# Designing a minibinder for a Bacillus metallophosphatase family protein

How can a small protein grip a surface where acidic side chains, lysines and histidines lie among aromatic rings? Covering a ring can be favorable, but a charged group stripped of water needs a new partner. This is the problem posed by a site, built mostly of loops, on a metallophosphatase family protein from Bacillus.

The target sequence, possibly one domain of the protein: MRYAFITDIHGKRDNLEKVLEHIQTFSSIHEIICLGDVFEVKVPKKDLKDFQFQCMEQVLDLDWELMNLLKDIRVIKGNQEERILSLIPEKEFPKDFYNFLIHMPLEIHLTPMVRLTHGHTFDWTGEEDYWRPSNVHYWSSPWIFYGHNHQNVLFEVKEIENNPYYERKSIINGKPITLDSASRYLINIGDMKYDHPSWMLLDTLENQITYNILY

The starting minibinder, 73 residues long: RRRLELSPASDDYEDQIEALLRIARGEDPEDYEYESEEELIRYLRLLMGAFPPGSPNYEALREGYERYKRRQQ

The predicted pose of the binder on its target:
């Protein structure tokens, strides 16, 4: 099975369109899945305490075409979607938009090996030039795909004397990486918000992932 | 102003990314301030990893990182 993963759209419909067009050039994509943060909340955190809802346009610019592009795509709930649900009274939502948000799962167990999550609920450790999830080596799924912090980075997790050891793996744009079925991986799929939108190809038969970063 | 405490676990992670991009460009970070230049240098280095080398945001962050690191002479 070949899967395409996308994440962290943040309302950038043009970037989503570019990525979907690129995905369509690949054969035999079984499913496209979004790992969350579809929308961009306009209310800064500093204003949350005193926020008084008047209309939806205070919170986001609702893009129905963006939602239509995602109609056949499973979507995981990200922190942007949680914030939208916290800022807008339920009665003020268009029904279809509310239903879209509340039915987003927090994670998907795609296979016994593969777990998908947004990543905003992780604990994180800062290294020199990247963030790494912490306290995830106890999870039953050995391959964890996530987004949230907007970095294309891959870790192999090894166990030495019952302690986790994290090895950053090299990534080459467009080149398949074969995953060892006996190893654990933390697989950050980047984002679609900024300069170079990206998506992840997973081939479950070949045990391969491919980072696809668009210029 | 709020202290920059860049972490993907924080509620304002994306707002802090925008503040750091402004600092890297020599602009006002608006609602944020850094505690020390050492911590700012660390955050600029970390955030460079979110962008491909050669991209406009990567280059702005790299230039900001080098500018502040030089001030540590």
């Amino acid at each position: 099975m070949r899967y395409a993963f996308i994440t962290d759209i943040h309302g950038k419909r043009d970037n989503l369109e570019k990525v979907l067009e690129h995905i369509q050039t690949f054969s035999s994509i079984h499913e496209i899945i979004c790992l969350g943060d579809v929308f961009e909340v306009k209310v800064p955190k500093k204003d949350l305490k005193d926020f008084q809802f008047q209309c939806m346009e205070q919170v986001l610019d609702l893009d129905w075409e963006l939602m239509n592009l995602l109609k056949d795509i499973r979507v995981i709930k990200g922190n942007q979607e949680e914030r939208i649900l916290s800022l807008i009274p339920e009665k003020e939502f268009p029904k279809d938009f509310y239903n879209f948000l509340i039915h987003m799962p927090l994670e998907i167990h795609l296979t016994p090996m593969v777990r998908l999550t947004h990543g905003h609920t992780f604990d994180w450790t800062g290294e020199e030039d990247y963030w790494r999830p912490s306290n995830v080596h106890y999870w039953s799924s050995p391959w964890i795909f996530y987004g949230h912090n907007h970095q294309n980075v891959l870790f192999e997790v090894k166990e030495i004397e019952n302690n986790p050891y994290y090895e950053r793996k090299s990534i080459i744009n467009g080149k398949p990486i074969t995953l060892d079925s006996a190893s654990r991986y933390l697989i950050n799929i980047g984002d679609m918000k900024y300069d170079h939108p990206s998506w992840m190809l997973l081939d479950t038969l070949e045990n391969q992932i491919t980072y696809n970063i668009l210029y | 102003r709020r202290r920059l405490e860049l972490s993907p676990a924080s509620d304002d992670y994306e707002d802090q990314i925008e503040a750091l991009l402004r600092i890297a460009r020599g602009e006002d970070p608006e609602d944020y301030e850094y505690e020390s230049e050492e911590e700012l240098i660390r955050y600029l280095r970390l955030l460079m990893g979110a962008f491909p080398p050669g991209s406009p945001n990567y280059e702005a962050l790299r230039e900001g990182y080098e500018r502040y690191k030089r001030r540590q002479q």

All structures and binding effects described here come from computation, and none is measured. Each step tests replacements in the current lead, the best binder so far.

## 1. Positions 14 and 52

Binder Glu14, in helix 1, rests against target His10, close to the like charges of Asp8 and Asp37. Binder Pro52, in a loop, touches target His196. What comes of changing glutamate 14 to aspartate and proline 52 to valine?

Predicted affinity increases, and this design becomes the current lead. Asp14 hydrogen-bonds to target Gln80 and His150 and lies clear of Asp8, though still near Asp37. Val52 keeps the His196 contact. Reduced repulsion and new hydrogen bonds may help, but neither replacement is tested alone.

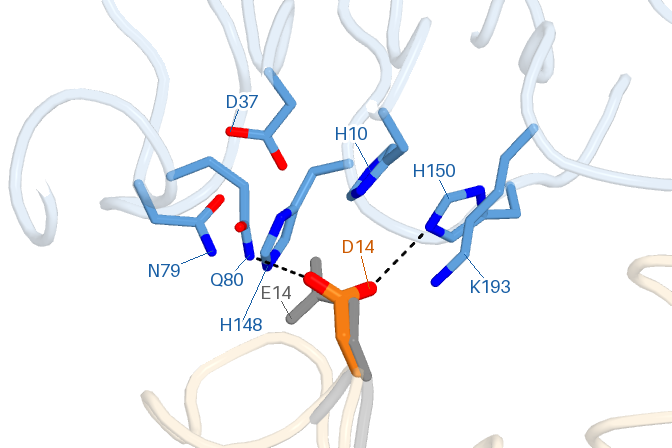
Glutamate 14 to aspartate, with the old side chain gray, the new one orange, and target residues including His10, Asp37, Gln80 and His150 blue. These views use one predicted model apiece and draw its polar contacts as dashes; some don't hold up in repeat predictions, and the text doesn't count them.

## 2. Positions 45 and 57

In helix 2, binder Arg45 touches target Glu128 and forms a salt bridge with Asp129. In helix 3, binder Asn57 hydrogen-bonds to target Asp195. How do arginine 45 to asparagine and asparagine 57 to valine fare?

The pair decreases predicted affinity and is dropped. Asn45 bonds to the Glu128 backbone but cannot form the salt bridge, while Val57 retains only packing and a backbone hydrogen bond with Asp195. Either loss could contribute.

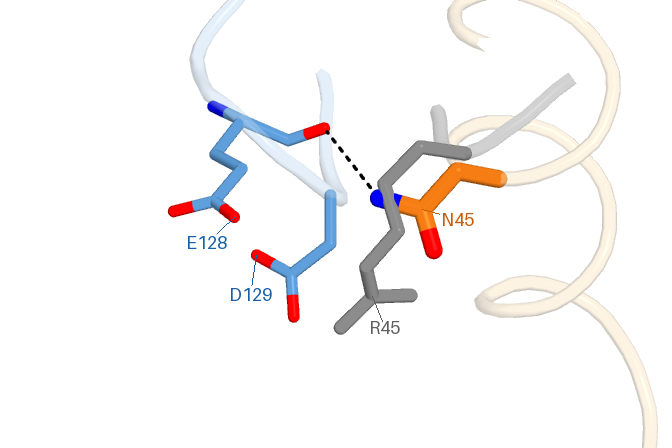
Arginine 45 to asparagine, beside target Glu128 and Asp129.

## 3. Position 51

Binder Phe51, in the loop after helix 2, lies against target Tyr194. What is the effect of phenylalanine 51 to asparagine?

Predicted affinity decreases sharply, so Phe51 stays. Asn51 finds no lasting contact with the target. A small amide is probably a poor substitute for a broad nonpolar surface next to the tyrosine ring.

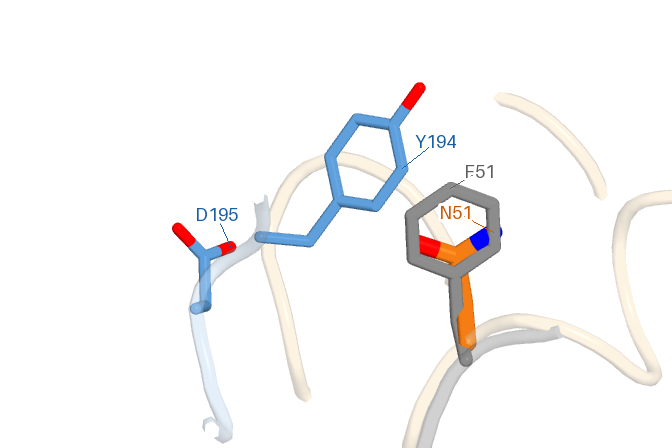
Phenylalanine 51 to asparagine, with target Tyr194 and Asp195.

## 4. Position 55

In the same loop, binder Ser55 touches and hydrogen-bonds to target Asp195. What follows from serine 55 to histidine?

There is a large decrease in predicted affinity, and the serine is kept. His55 bonds to the Asp195 backbone instead and leans on target His196, which binder Val52 stops touching. The bulkier ring may disturb a closely fitted loop.

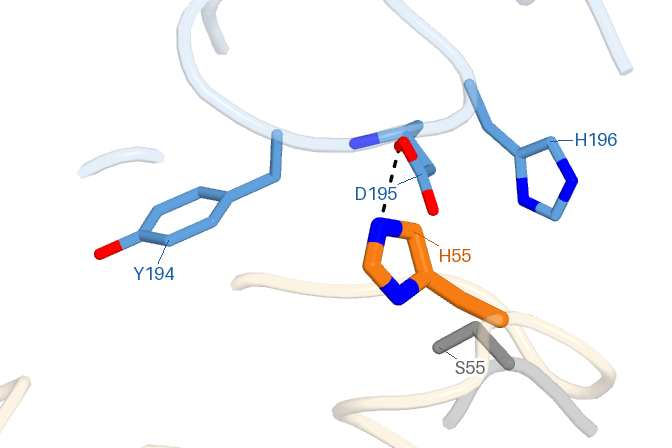
Serine 55 to histidine, near target Tyr194, Asp195 and His196.

## 5. Positions 46 and 58

From helix 2, binder Leu46 lies along target Glu128, Asp129, Tyr130 and Trp131. Binder Tyr58, in helix 3, only grazes target Asp195. What happens with leucine 46 to isoleucine and tyrosine 58 to valine?

Predicted affinity decreases, and neither is retained. Ile46 loses Glu128, and Val58 has no stable target contact. Binder Ala50 shifts from target His150 to Gln151, and binder Val52 reaches target Ile213. Branching nearer the backbone may fit less well at 46, or Tyr58 may support the binder's fold.

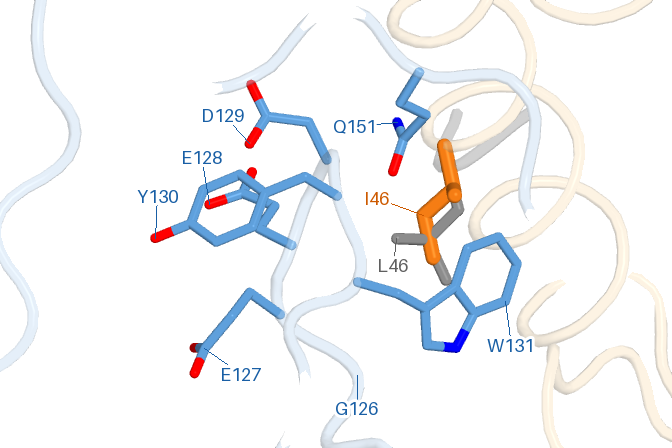
Leucine 46 to isoleucine, with target residues including Glu128, Asp129, Tyr130 and Trp131.

## 6. Position 51

The ring of binder Phe51 meets target Tyr194. How does the design respond to phenylalanine 51 to serine?

Predicted affinity decreases steeply, leaving the current lead in place. Ser51 loses Tyr194, and the salt bridge from binder Arg45 to target Asp129 also disappears. As with asparagine, a small polar group seems unable to replace the ring's packing.

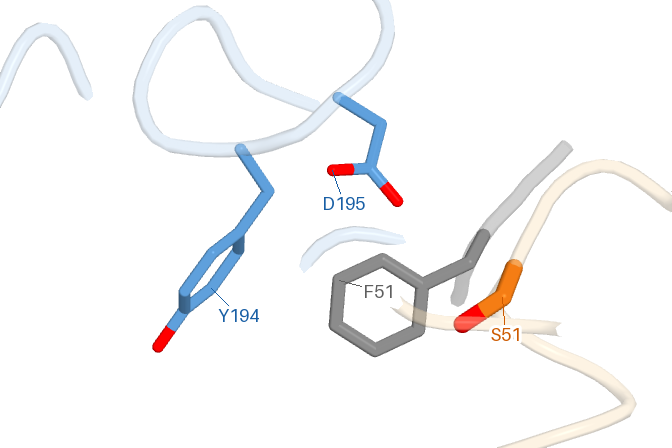
Phenylalanine 51 to serine, beside target Tyr194 and Asp195.

## 7. Positions 31 and 45

Binder Asp31, in a loop, forms a salt bridge with target Lys46, as binder Arg45 does with target Asp129. What do aspartate 31 to alanine and arginine 45 to leucine bring?

They decrease predicted affinity and are set aside. Ala31 still touches Lys46 and Leu45 touches target Glu128, but both bridges are gone. Nonpolar contact apparently does not make up for charge pairing, though the cost cannot be assigned to either position.

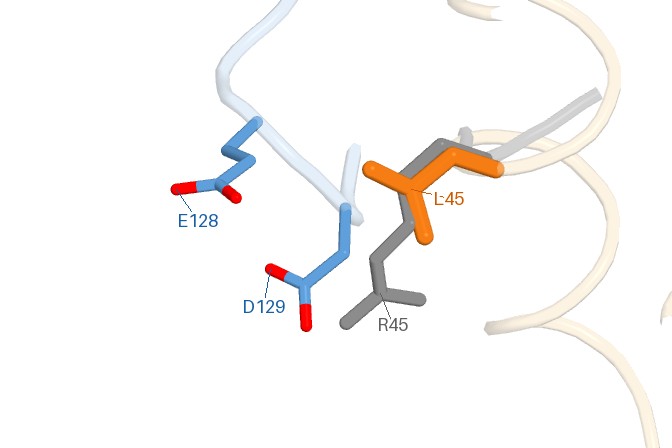
Arginine 45 to leucine, near target Glu128 and Asp129.

## 8. Positions 45 and 51

Binder Arg45 pairs with target Asp129, and binder Phe51 sits against target Tyr194. Where do arginine 45 to glutamine and phenylalanine 51 to tyrosine take the design?

A large decrease in predicted affinity rules the pair out. Gln45 touches Asp129 without a salt bridge. Tyr51 keeps its packing and hydrogen-bonds to Tyr194, while binder Glu18 loses its own bond to Tyr194 and its salt bridge to target Lys193. The added hydroxyl may displace Glu18, but its effect is not isolated.

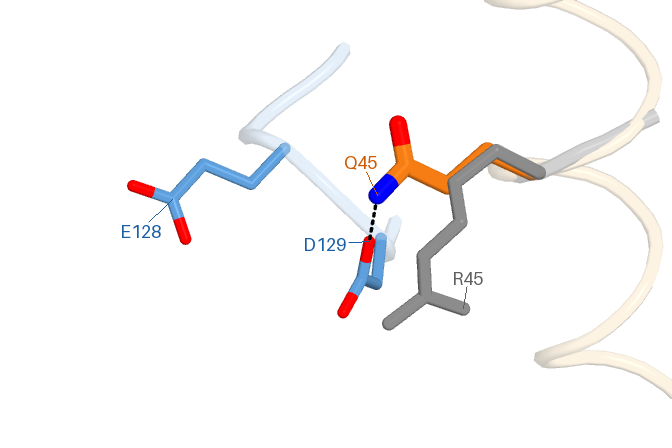
Arginine 45 to glutamine, with target Glu128 and Asp129.

## 9. Position 6

Binder Leu6, in the N-terminal loop, rests on target Trp131. What does leucine 6 to phenylalanine do?

Predicted affinity increases, and Phe6 joins the current lead. The new ring only brushes Trp131, so direct contact does not explain the gain. Binder Ile17 now meets target His150 and Tyr194, which may reflect a change in how the binder sits.

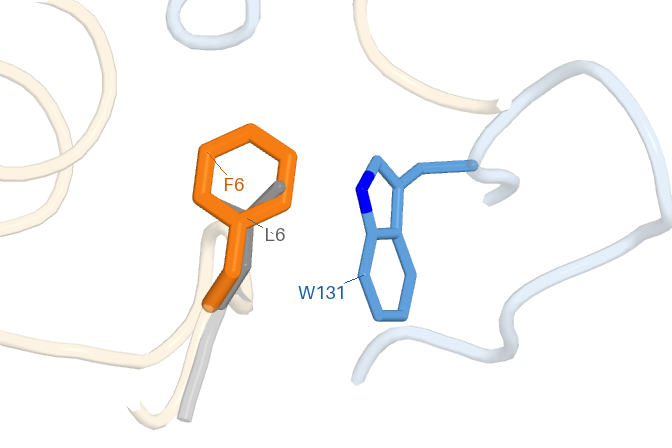
Leucine 6 to phenylalanine, beside target Trp131.

## 10. Position 15

Binder Asp15, in helix 1, has no persistent target partner in the current lead. What results from aspartate 15 to alanine?

Predicted affinity is essentially unchanged, and Asp15 remains. Alanine finds no partner either, suggesting that this side chain contributes little to the interface.

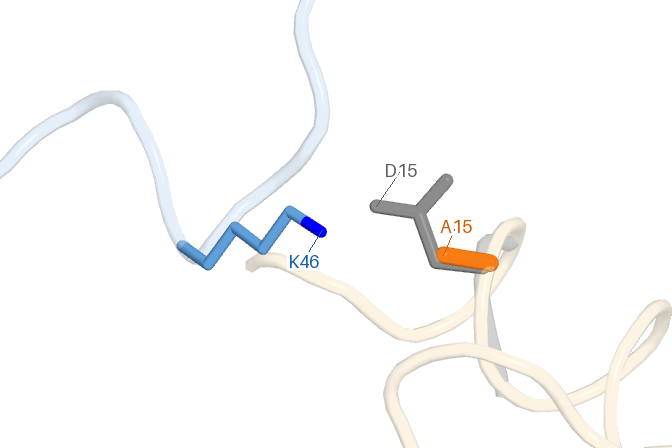
Aspartate 15 to alanine, with target Lys46.

## 11. Position 51

Binder Phe51 still adjoins target Tyr194. How does phenylalanine 51 to valine compare?

Predicted affinity decreases, so valine is not adopted. It makes no consistent target contact, and binder Ser55 loses its hydrogen bond to target Asp195. Valine is nonpolar but probably too short to stand in for the ring.

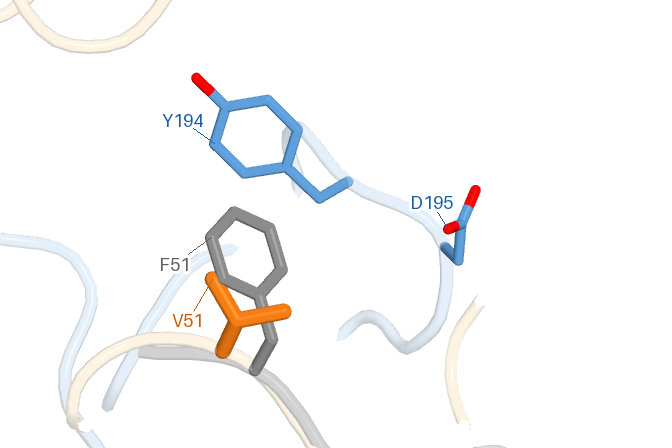
Phenylalanine 51 to valine, near target Tyr194 and Asp195.

## 12. Positions 7 and 14

Binder Ser7, a loop residue, touches target Trp131. Binder Asp14 lies by target His10 and Asp37, bonding to Gln80 and His150. What happens with serine 7 to aspartate and aspartate 14 to tyrosine?

Predicted affinity stays about level, and the current lead stands. Asp7 still touches Trp131. Tyr14 fits among the target's histidines and hydrogen-bonds to its Asp8, Asp37, Asn79 and His148, but binder Ile17 loses target His150 and Tyr194. Gains and losses may cancel.

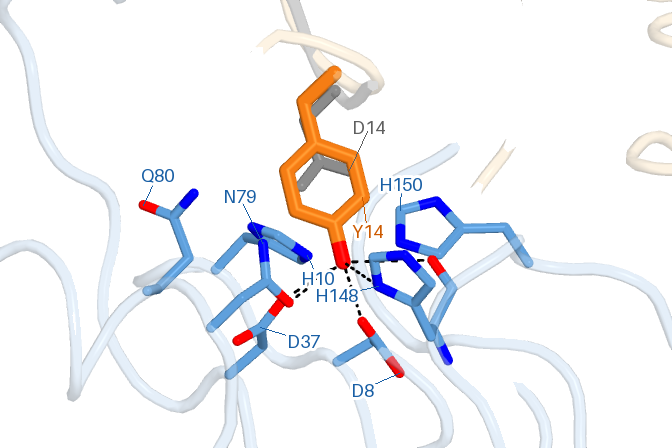
Aspartate 14 to tyrosine, among target residues including Asp8, Asp37, Asn79 and His148.

## 13. Positions 8 and 13

Binder Pro8, in the N-terminal loop, nestles against target Trp124, Trp131 and Asn149, with a backbone hydrogen bond to His148. Binder Tyr13, in helix 1, touches His148 and Asn149 and bonds to the latter's backbone. How do proline 8 to isoleucine and tyrosine 13 to histidine fare?

Predicted affinity decreases greatly, and both are discarded. Ile8 has no stable contact, and binder Ser7 leaves Trp131. His13 reaches the tryptophans but lacks the bond to Asn149. Proline's rigid ring may be what holds this loop in place, although His13 could share the cost.

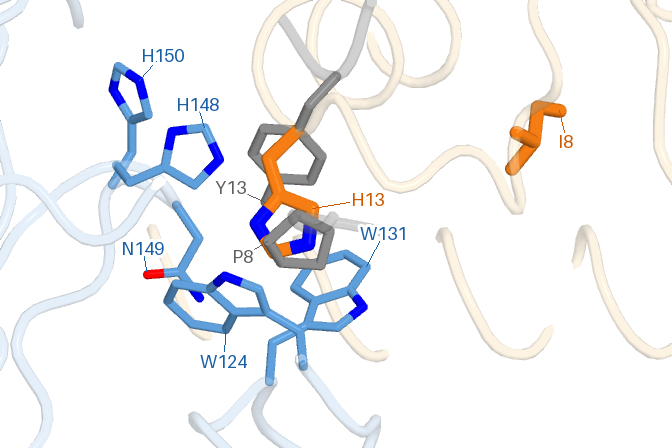
Tyrosine 13 to histidine and proline 8 to isoleucine, with target Trp124, Trp131, His148, Asn149 and His150.

## 14. Positions 42 and 57

Binder Arg42, in helix 2, skims target Gly126 and Trp131, while binder Asn57 hydrogen-bonds to target Asp195. What follows from arginine 42 to isoleucine and asparagine 57 to leucine?

Little changes in predicted affinity, and neither is carried forward. Ile42 has no lasting target contact. Leu57 gives up the hydrogen bonds and lies against target Tyr194 and Asp195, while binder Ile17 loses Tyr194. New packing may offset the lost bonds, or those bonds may matter little.

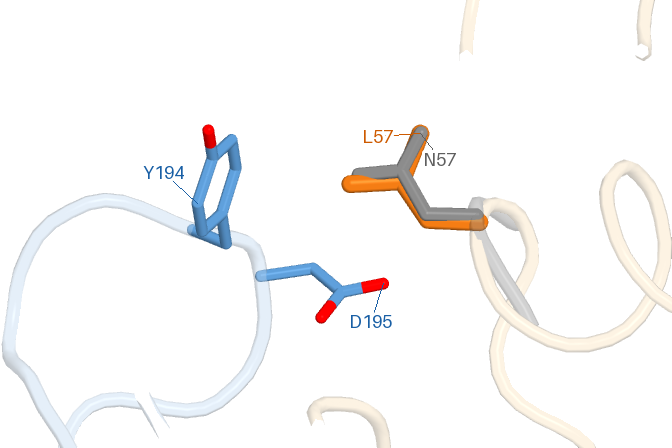
Asparagine 57 to leucine, beside target Tyr194 and Asp195.

## 15. Positions 8 and 15

Binder Pro8 sits against target Trp124, Trp131 and Asn149, whereas binder Asp15 lacks a regular partner. What is the effect of proline 8 to isoleucine with aspartate 15 to glutamate?

Predicted affinity decreases sharply, and the current lead is kept. The binder cannot be placed reliably on the target, so no new contacts can be described. Since position 15 tolerates alanine and Ile8 also features in step 13, losing proline is the likelier cause.

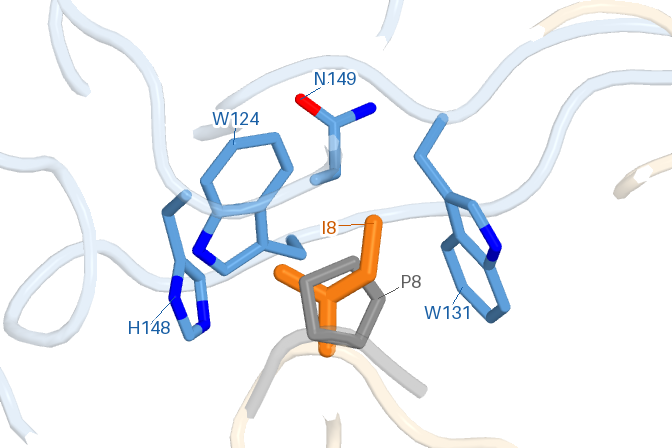
Proline 8 to isoleucine, with target Trp124, Trp131, His148 and Asn149.

## 16. Positions 14 and 52

Binder Asp14 bonds to target Gln80 and His150, and binder Val52 touches target His196 and Tyr215. What comes of aspartate 14 to proline and valine 52 to proline?

The decrease in predicted affinity is large, and neither is kept. Pro14 only grazes target Asn79 and Gln80. Pro52 keeps valine's partners, but binder Ser55 parts from target Asp195. Proline at 14 cannot make aspartate's hydrogen bonds and may distort helix 1, though the return to Pro52 could also contribute.

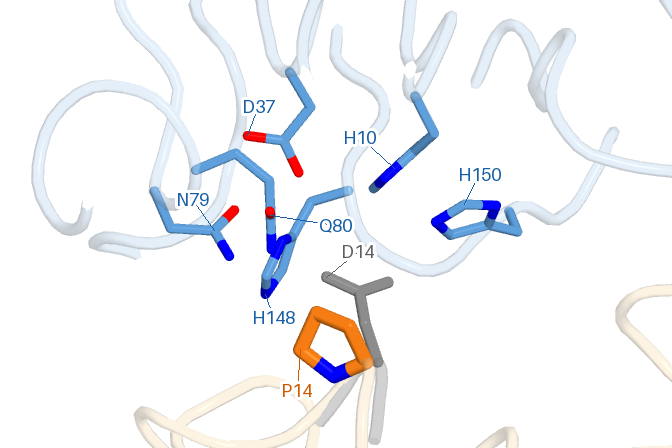
Aspartate 14 to proline, among target residues including Asn79, Gln80 and His150.

## The resulting design

The best design overall comes from step 9: RRRLEFSPASDDYDDQIEALLRIARGEDPEDYEYESEEELIRYLRLLMGAFVPGSPNYEALREGYERYKRRQQ

It carries leucine 6 to phenylalanine, glutamate 14 to aspartate and proline 52 to valine. Its predicted affinity is far above that of the start, and its interface is modelled with confidence.

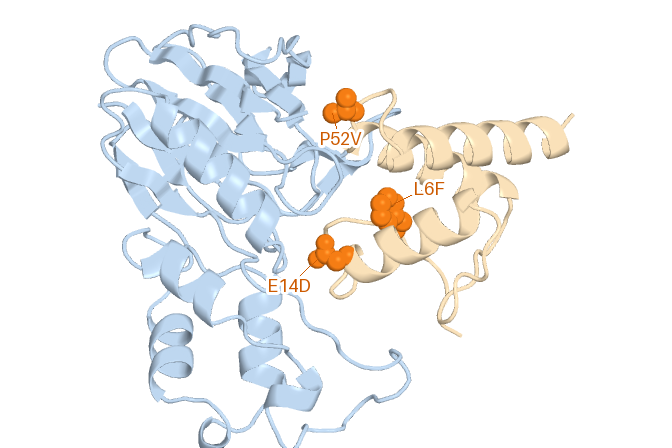
The final complex, with the target pale blue, the binder pale orange and side chains that differ from the start as orange spheres.

## What this target wants from a binder

The predictions most clearly favor phenylalanine at binder position 51, against target Tyr194, and a small hydrogen-bonding serine at 55, beside target Asp195. They also prefer phenylalanine to leucine at 6, perhaps indirectly.

Paired replacements give less certain support to binder Pro8 against the target's tryptophans, Tyr13 by target Asn149, Leu46 along the target loop around Asp129, and Val52 by target His196. They also point to complementary charges, with binder Arg45 facing target Asp129 and binder Glu18 facing target Lys193. Position 14 appears to suit a hydrogen-bonding side chain, either aspartate or tyrosine, while 15, 42 and 57 seem more tolerant.

The predictions favor avoiding small side chains at 51, histidine at 55 and, more tentatively, proline at 14, isoleucine at 8 and a neutral residue at 45.